The target is a carrier domain-containing protein from Gemmatimonadota.

Target sequence: MSPRSEDFEAGMVAWLNAHFASEGVVVGAETLLFDGGLINSIRVLELIAWTEDAIGMEIPDSRIRMDNFRTIRRIAQVFIEEGTDVAA

Starting binder sequence: SSRSRRLKKIAERLERLLRQFADQLPSKEERRHVYFVLFIVEDVAEAESPEDREFYKSQLSEAVEDFERIFGGEPSAAEILRLLREVLQ

This is the structural model for those sequences.
Amino acid sequence: MSPRSEDFEAGMVAWLNAHFASEGVVVGAETLLFDGGLINSIRVLELIAWTEDAIGMEIPDSRIRMDNFRTIRRIAQVFIEEGTDVAA
Amino acid sequence: SSRSRRLKKIAERLERLLRQFADQLPSKEERRHVYFVLFIVEDVAEAESPEDREFYKSQLSEAVEDFERIFGGEPSAAEILRLLREVLQ
């Protein structure tokens, strides 16, 4: 995992813990975000927006799949390590 | 199985309807919500295990509640909602 991915993960961990602090949940890089109910089909839009701001580019609609956002580590893997492409 | 084939047929019809529905929405956020719903439908239909299917169905159930809250007043959403609930059965 690259330094850029590590910085991305740390930033999202901090943001989620601060943003949803009232939920009583502590989030780590491998926390299953949907399985525990922290993130749902509405809240995922905030997660997408945060990700786009962090990577400096728009995520193609074809990549807004739940499996790409299941954990912070997965998000970093997909959008930092593997990068974002225009969907065919 | 006949149940798996039924889910895949419903998912194919939902794909066409949800894409048409999304294409007419002016809001990017609303369009993305509709695509998110569509991809969960695909996950349910393509699930490799009963455990995965039940997980995706639980996520779809929550997403359908949100979809109905946001779009339930739209006439074109009625058939979509009916089919989404069939997937959940």

All structures and outcomes here are computed predictions, and none has been tested by experiment.

## Round 1

Predicted consequence of the binder substitutions Arg31Lys, Tyr35His and Phe36Arg: greatly weakened binding. In helix 2, Phe36 rests against target Phe34, Ser41, Val44 and Met66, whereas arginine finds no lasting partner. Binder position 31 loses its salt bridge to target Asp61, His35 meets target Ile64 instead of Asp61, and the whole binder shifts. Bringing a charge to a largely nonpolar patch is a plausible cause, though it is not tested alone. The starting design stays.

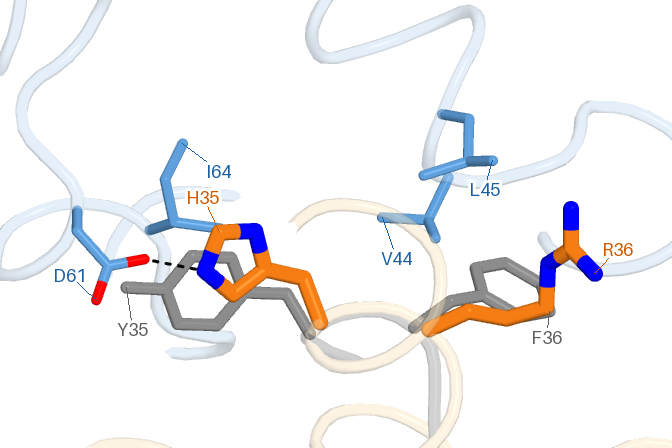
Phe36Arg and Tyr35His near target Val44, Leu45, Asp61 and Ile64, with the old binder laid onto the new pose (old side chains gray, new ones orange, target residues blue). Dashes in these pictures mark polar contacts in a single prediction; the text follows the consensus of the predictions, so the two can differ.

## Round 2

For the Arg32Met, Phe55Gln and Gln59Lys variant, we'd expect binding to be far weaker than the starting design's. Binder position 32 trades salt bridges with target Glu52 and Asp61 for nonpolar contact with Leu45 and Ile48. In helix 3, Gln55 gives up the phenylalanine's hold on target Asp35, Met66 and Arg70, and Lys59 leaves Met66 too. The binder shifts, possibly because helix 3 has lost its footing. Nothing is kept.

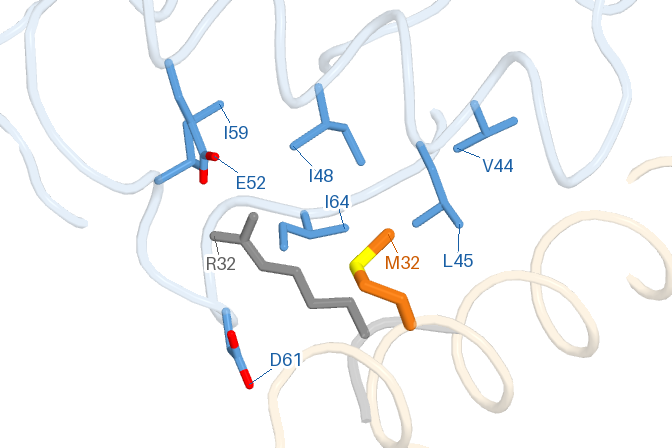
Arg32Met among target Val44, Leu45, Ile48, Glu52, Ile59, Asp61 and Ile64.

## Round 3

With Tyr35Arg, Ala63Ser and Asp66Met, the modelled complex seems more loosely bound. Binder Arg35 adds a salt bridge to target Asp61, and Ser63 hydrogen-bonds to target Ser41. Binder Met66 lies against target Asn40 and Ile42 but cannot keep the aspartate's hydrogen bond to Ser41. The contacts do not clearly explain the decline, and the variant is dropped.

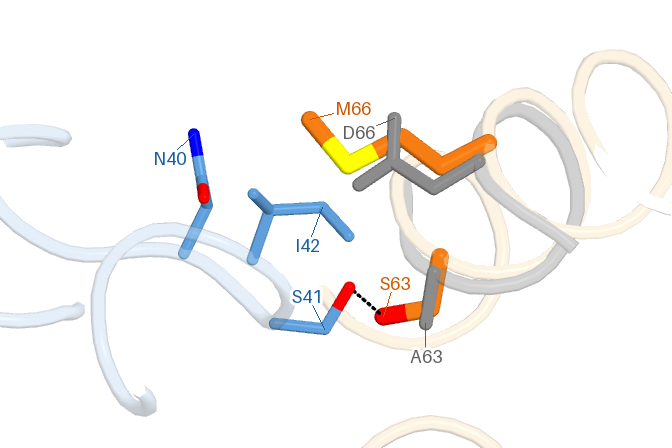
Asp66Met and Ala63Ser beside target Asn40, Ser41 and Ile42.

## Round 4

Predicted consequence of Phe36Trp: preserved binding. The larger ring keeps the phenylalanine's partners and also reaches target Ile64 and Arg65, while binder Phe39 loses touch with Ile64. The site appears to accept either aromatic residue without rewarding extra bulk, so Phe36 stays.

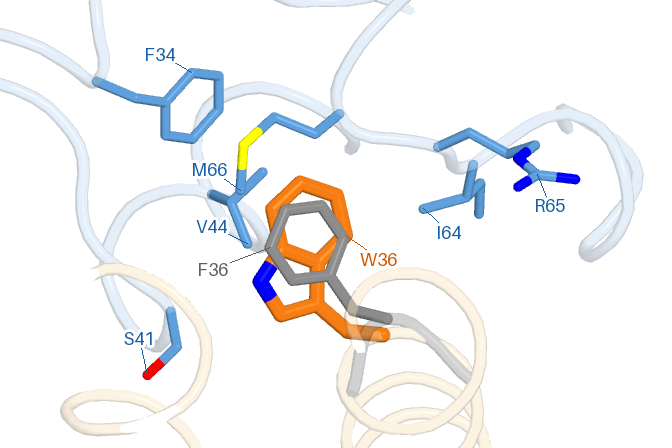
Phe36Trp against target Phe34, Ser41, Val44, Ile64, Arg65 and Met66.

## Round 5

For the His33Phe variant, we'd expect binding to be stronger than the starting design's. The histidine, in helix 2, only grazes target Ser41, Ile42 and Leu45. Phenylalanine settles against Ser41 and Ile42, and binder Phe36 gains contact with target Arg65. A larger, less polar ring probably covers this mostly hydrophobic surface better. This becomes the best design so far.

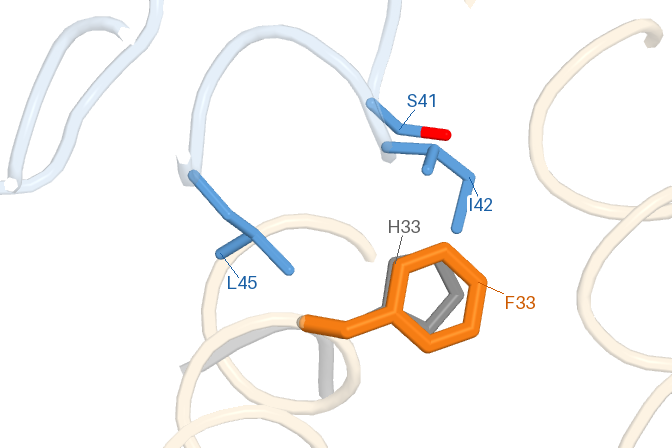
His33Phe next to target Ser41, Ile42 and Leu45.

## Round 6

With Gln59Asp, Glu62Gln and Ala63Asn, the modelled complex seems much more loosely bound. The model cannot place this binder reliably, so its new contacts are unknown. Beforehand, binder Gln59 leans on target Met66, while Glu62 and Ala63 just brush target Asn40 and Ser41. A carboxylate beside the methionine could be costly, but that is conjecture. None is kept.

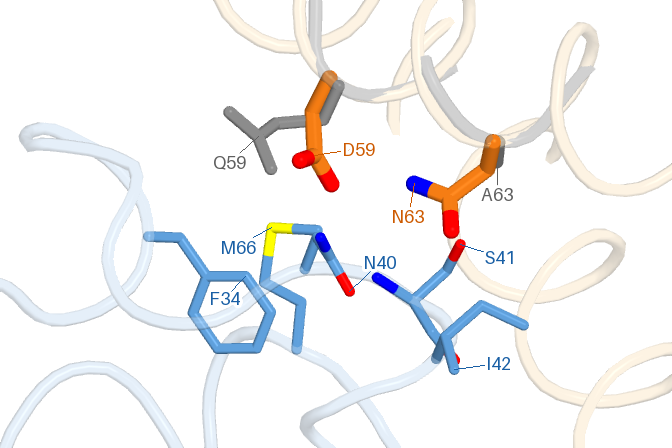
Gln59Asp and Ala63Asn laid onto the earlier design's pose, near target Phe34, Asn40, Ser41, Ile42 and Met66.

## Round 7

Predicted consequence of Arg32Lys, Phe39Asn and Phe55Trp: strengthened binding. Binder Lys32 keeps the salt bridge to target Glu52 and swaps the one with Asp61 for one with Glu58. Asn39 still touches target Arg65 and adds hydrogen bonds to the backbone of Asp61 and Ile64, which a phenyl ring cannot make. Trp55 covers the same target residues as before (Phe34, Asp35, Met66 and Arg70) with a broader ring. Any of these could contribute, and all are carried forward.

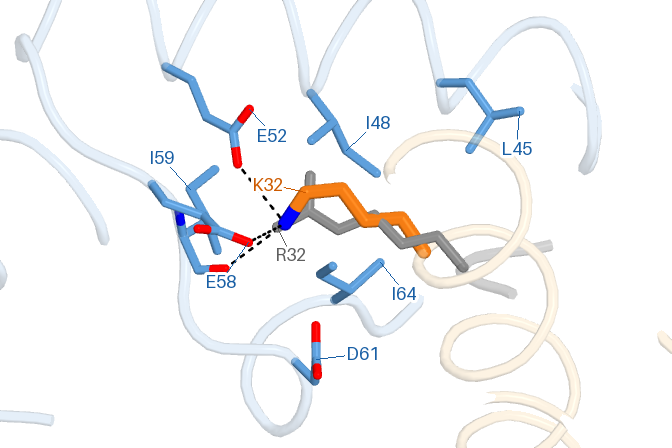
Arg32Lys among target Leu45, Ile48, Glu52, Glu58, Ile59, Asp61 and Ile64.

## Round 8

For the Glu29Asn, Tyr35Ala and Asn39Phe variant, we'd expect binding to be weaker than that of the best design so far. Binder Phe39 lies along target Ser62, Ile64 and Arg65, but the backbone hydrogen bonds are gone. Ala35 hardly reaches target Asp61, where tyrosine rested, and position 29 stays at the fringe of target Leu45. The losses at 35 and 39 are the likelier causes. The variant is dropped.

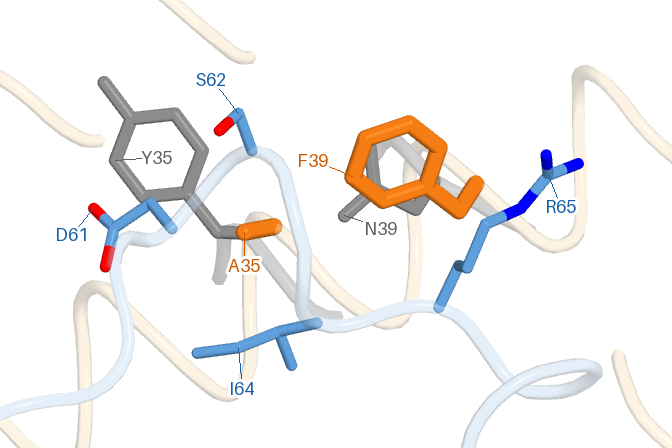
Asn39Phe and Tyr35Ala facing target Asp61, Ser62, Ile64 and Arg65.

## Round 9

With Glu15Val, Tyr35Ile and Gln59His, the modelled complex seems more tightly bound. Binder Ile35 keeps contact with target Asp61 and adds Ile64, a natural partner for a branched hydrocarbon. His59 extends from target Met66 to Phe34, which binder Trp55 now leaves. Position 15, in helix 1, has no persistent contact before or after, though nearby Arg19 gains a salt bridge to target Asp61. Credit cannot be divided, and all three enter the best design so far.

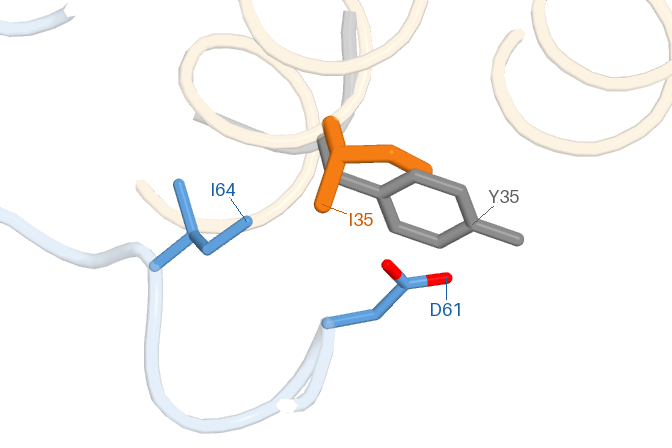
Tyr35Ile beside target Asp61 and Ile64.

## Round 10

Predicted consequence of Lys32Val: preserved binding. Valine forfeits the salt bridge to target Glu52 but nestles against Leu45, Ile48 and Ile64, while binder Lys28 takes over Glu52. Position 32 borders both acidic and nonpolar surface, which may be why either chemistry can serve. Lys32 stays.

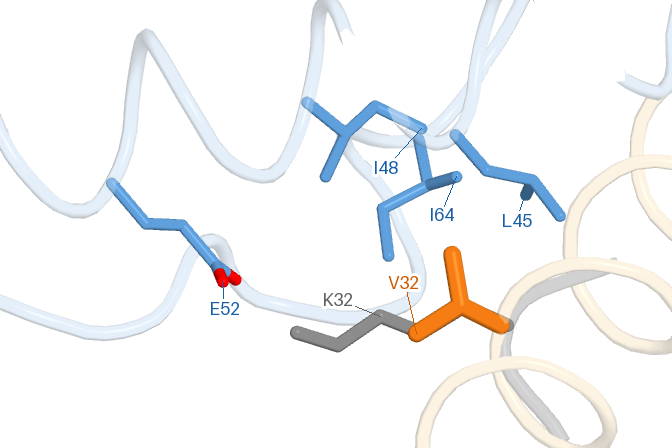
Lys32Val among target Leu45, Ile48, Glu52 and Ile64.

## Round 11

For the Glu29Asn, Asp43Ser and Leu88Val variant, we'd expect binding to be on par with that of the best design so far. Binder Ser43 replaces a salt bridge to target Arg65 with a hydrogen bond, and binder Glu46 picks up a salt bridge there, perhaps compensating. Position 29 remains marginal, and position 88, in helix 4, makes no regular contact either way. Nothing is carried forward.

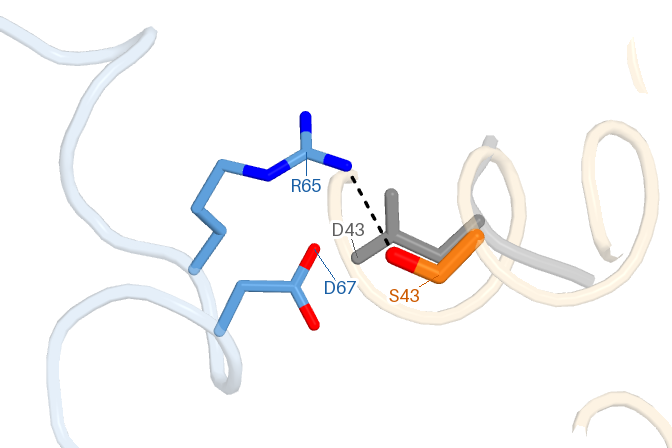
Asp43Ser near target Arg65 and Asp67.

## Round 12

With Glu42Asp, the modelled complex seems just as tightly bound. The shorter acid in helix 2 still forms the salt bridge to target Arg65, whose long, flexible side chain can presumably accommodate either length. The binder retains Glu42.

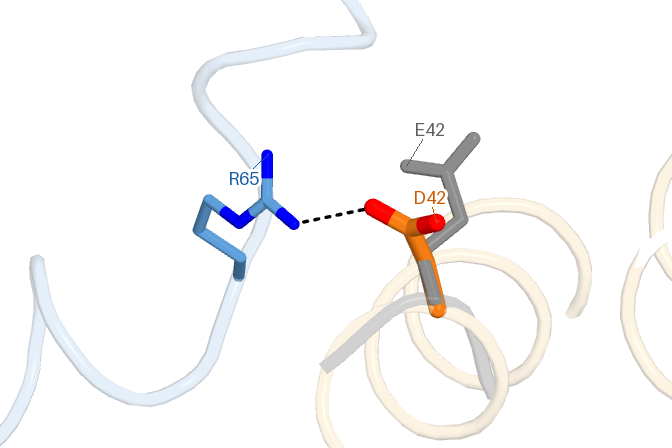
Glu42Asp with target Arg65.

## Round 13

Predicted consequence of Lys32Ala, Phe33Asn and His59Ile: greatly weakened binding. Binder Ala32 loses the salt bridge to target Glu52 and offers little nonpolar contact in return. Asn33 keeps target Leu45 but lets go of Ser41 and Ile42, while Ile59 touches target Phe34 and Met66 as histidine does. Losing the ring at 33 is a likely contributor, given round 5. The variant is dropped.

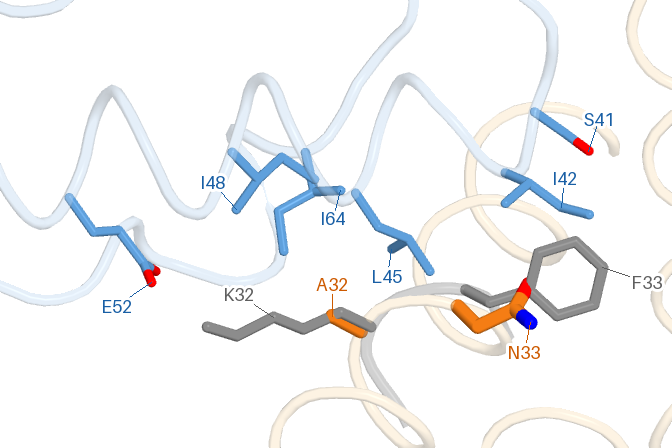
Phe33Asn and Lys32Ala near target Ser41, Ile42, Leu45, Ile48, Glu52 and Ile64.

## Round 14

For the Phe33Thr, Trp55Val and His59Val variant, we'd expect binding to be far weaker than that of the best design so far. Binder Thr33 leaves target Ser41 and Ile42 and only skims Leu45. Val55 loses the tryptophan's hydrogen bond to target Asp35 and scarcely reaches Met66 or Arg70. Val59 retains target Phe34 and Met66, but binder Ile40 slips off Met66. These small side chains probably cannot fill the space the rings occupied. None is kept.

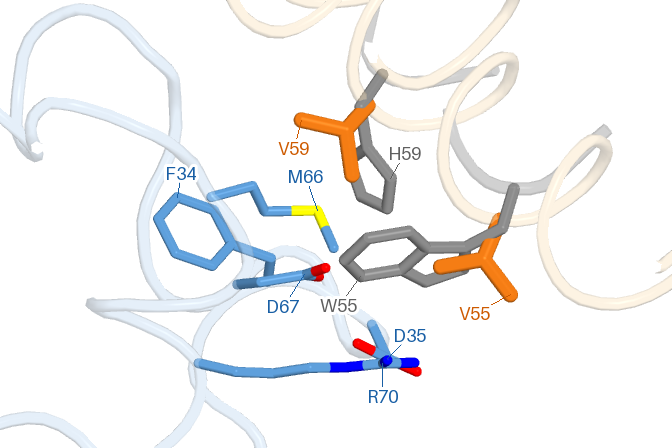
Trp55Val and His59Val facing target Phe34, Asp35, Met66, Asp67 and Arg70.

## Round 15

With Glu29Arg, Arg31Lys and Glu42Asp, the modelled complex seems just as tightly bound. Binder Arg29 makes fuller contact with target Leu45, Asp42 holds target Arg65, and Lys31 loses the salt bridge to target Asp61. That bridge appears dispensable here, which points toward the other substitutions in round 1 as the trouble there. The best design so far is unchanged.

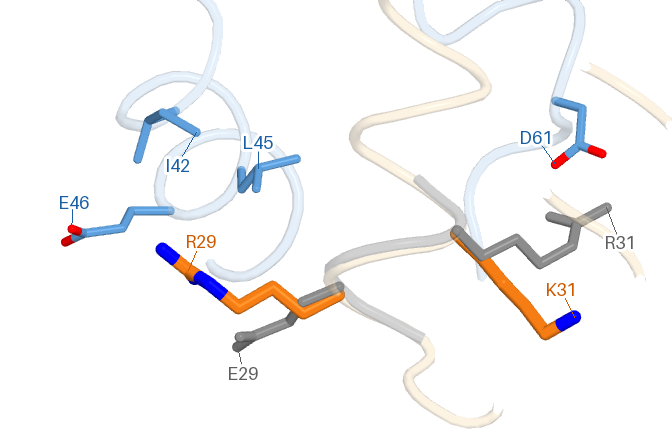
Glu29Arg and Arg31Lys with target Ile42, Leu45, Glu46 and Asp61.

## Round 16

Predicted consequence of Lys32Leu: preserved binding. Leucine sits only lightly against target Leu45, Ile48 and Ile64, and binder Lys28 again takes over the salt bridge to target Glu52. With valine also tolerated, the declines seen with methionine and alanine here may owe much to their companion substitutions. Lys32 stays.

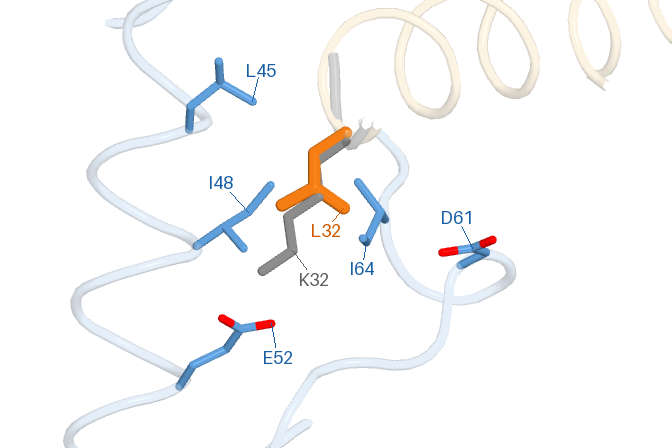
Lys32Leu among target Leu45, Ile48, Glu52, Asp61 and Ile64.

## Round 17

For the Arg31Phe, Tyr56Ile and His59Ile variant, we'd expect binding to be far weaker than that of the best design so far. Binder Phe31 sets a nonpolar ring against target Asp61 in place of a salt bridge. Ile56 touches target Met66 but loses the tyrosine's hydrogen bond to Asp67. Ile59 no longer reaches target Phe34, and binder Ile40 leaves Met66. Depriving two target aspartates of polar partners may add to the cost of the disturbed packing. The variant is dropped.

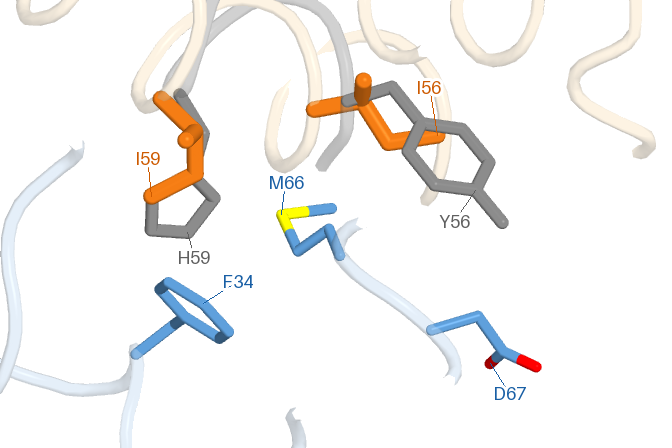
His59Ile and Tyr56Ile near target Phe34, Met66 and Asp67.

## What the predictions favor

The best design overall comes from round 9 and carries Glu15Val, Arg32Lys, His33Phe, Tyr35Ile, Phe39Asn, Phe55Trp and Gln59His. It is predicted to bind far more strongly than the starting design, with a confidently modelled interface.

Final binder sequence: SSRSRRLKKIAERLVRLLRQFADQLPSKEERKFVIFVLNIVEDVAEAESPEDREWYKSHLSEAVEDFERIFGGEPSAAEILRLLREVLQ

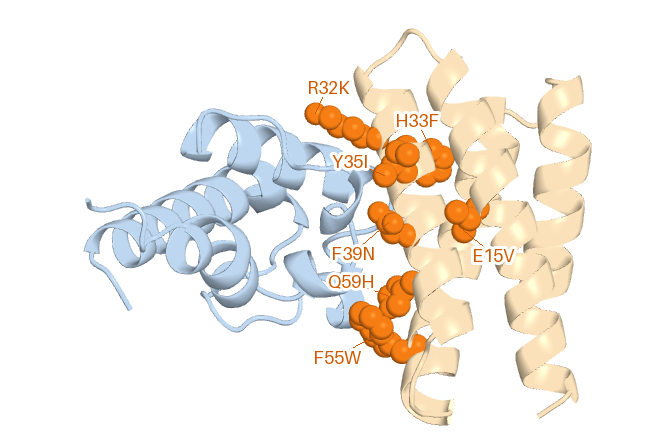
The final complex, with the target pale blue, the binder pale orange and the side chains that differ from the start as orange spheres.

The predictions favor aromatic rings over the target's hydrophobic surface. On binder helix 2, that means phenylalanine at 33 against target Ser41, Ile42 and Leu45, the only gain traced to a single substitution, and phenylalanine or tryptophan at 36 against target Phe34, Val44 and Met66. On helix 3, Trp55 and His59 join Ile40 of helix 2 around target Met66. Ile35 against target Ile64 is also favored, though like Trp55 and His59 it arrives only in combination.

Polar partners complete the modelled interface. Binder Asn39 bonds to the backbone of target Asp61 and Ile64, Tyr56 to target Asp67, and Asp66 to target Ser41. Basic binder residues at 19, 28, 31 and 32 face target Glu52, Glu58 and Asp61, while acids at 42 and 43 face target Arg65. These charged positions look more forgiving: 32 accepts valine or leucine, and 42 either acid.

The predictions argue against arginine at binder position 36, small or polar replacements for the rings at 33 and 55, and charged or branched aliphatic residues at 59. Most of these warnings rest on combined substitutions, so the share of each remains uncertain.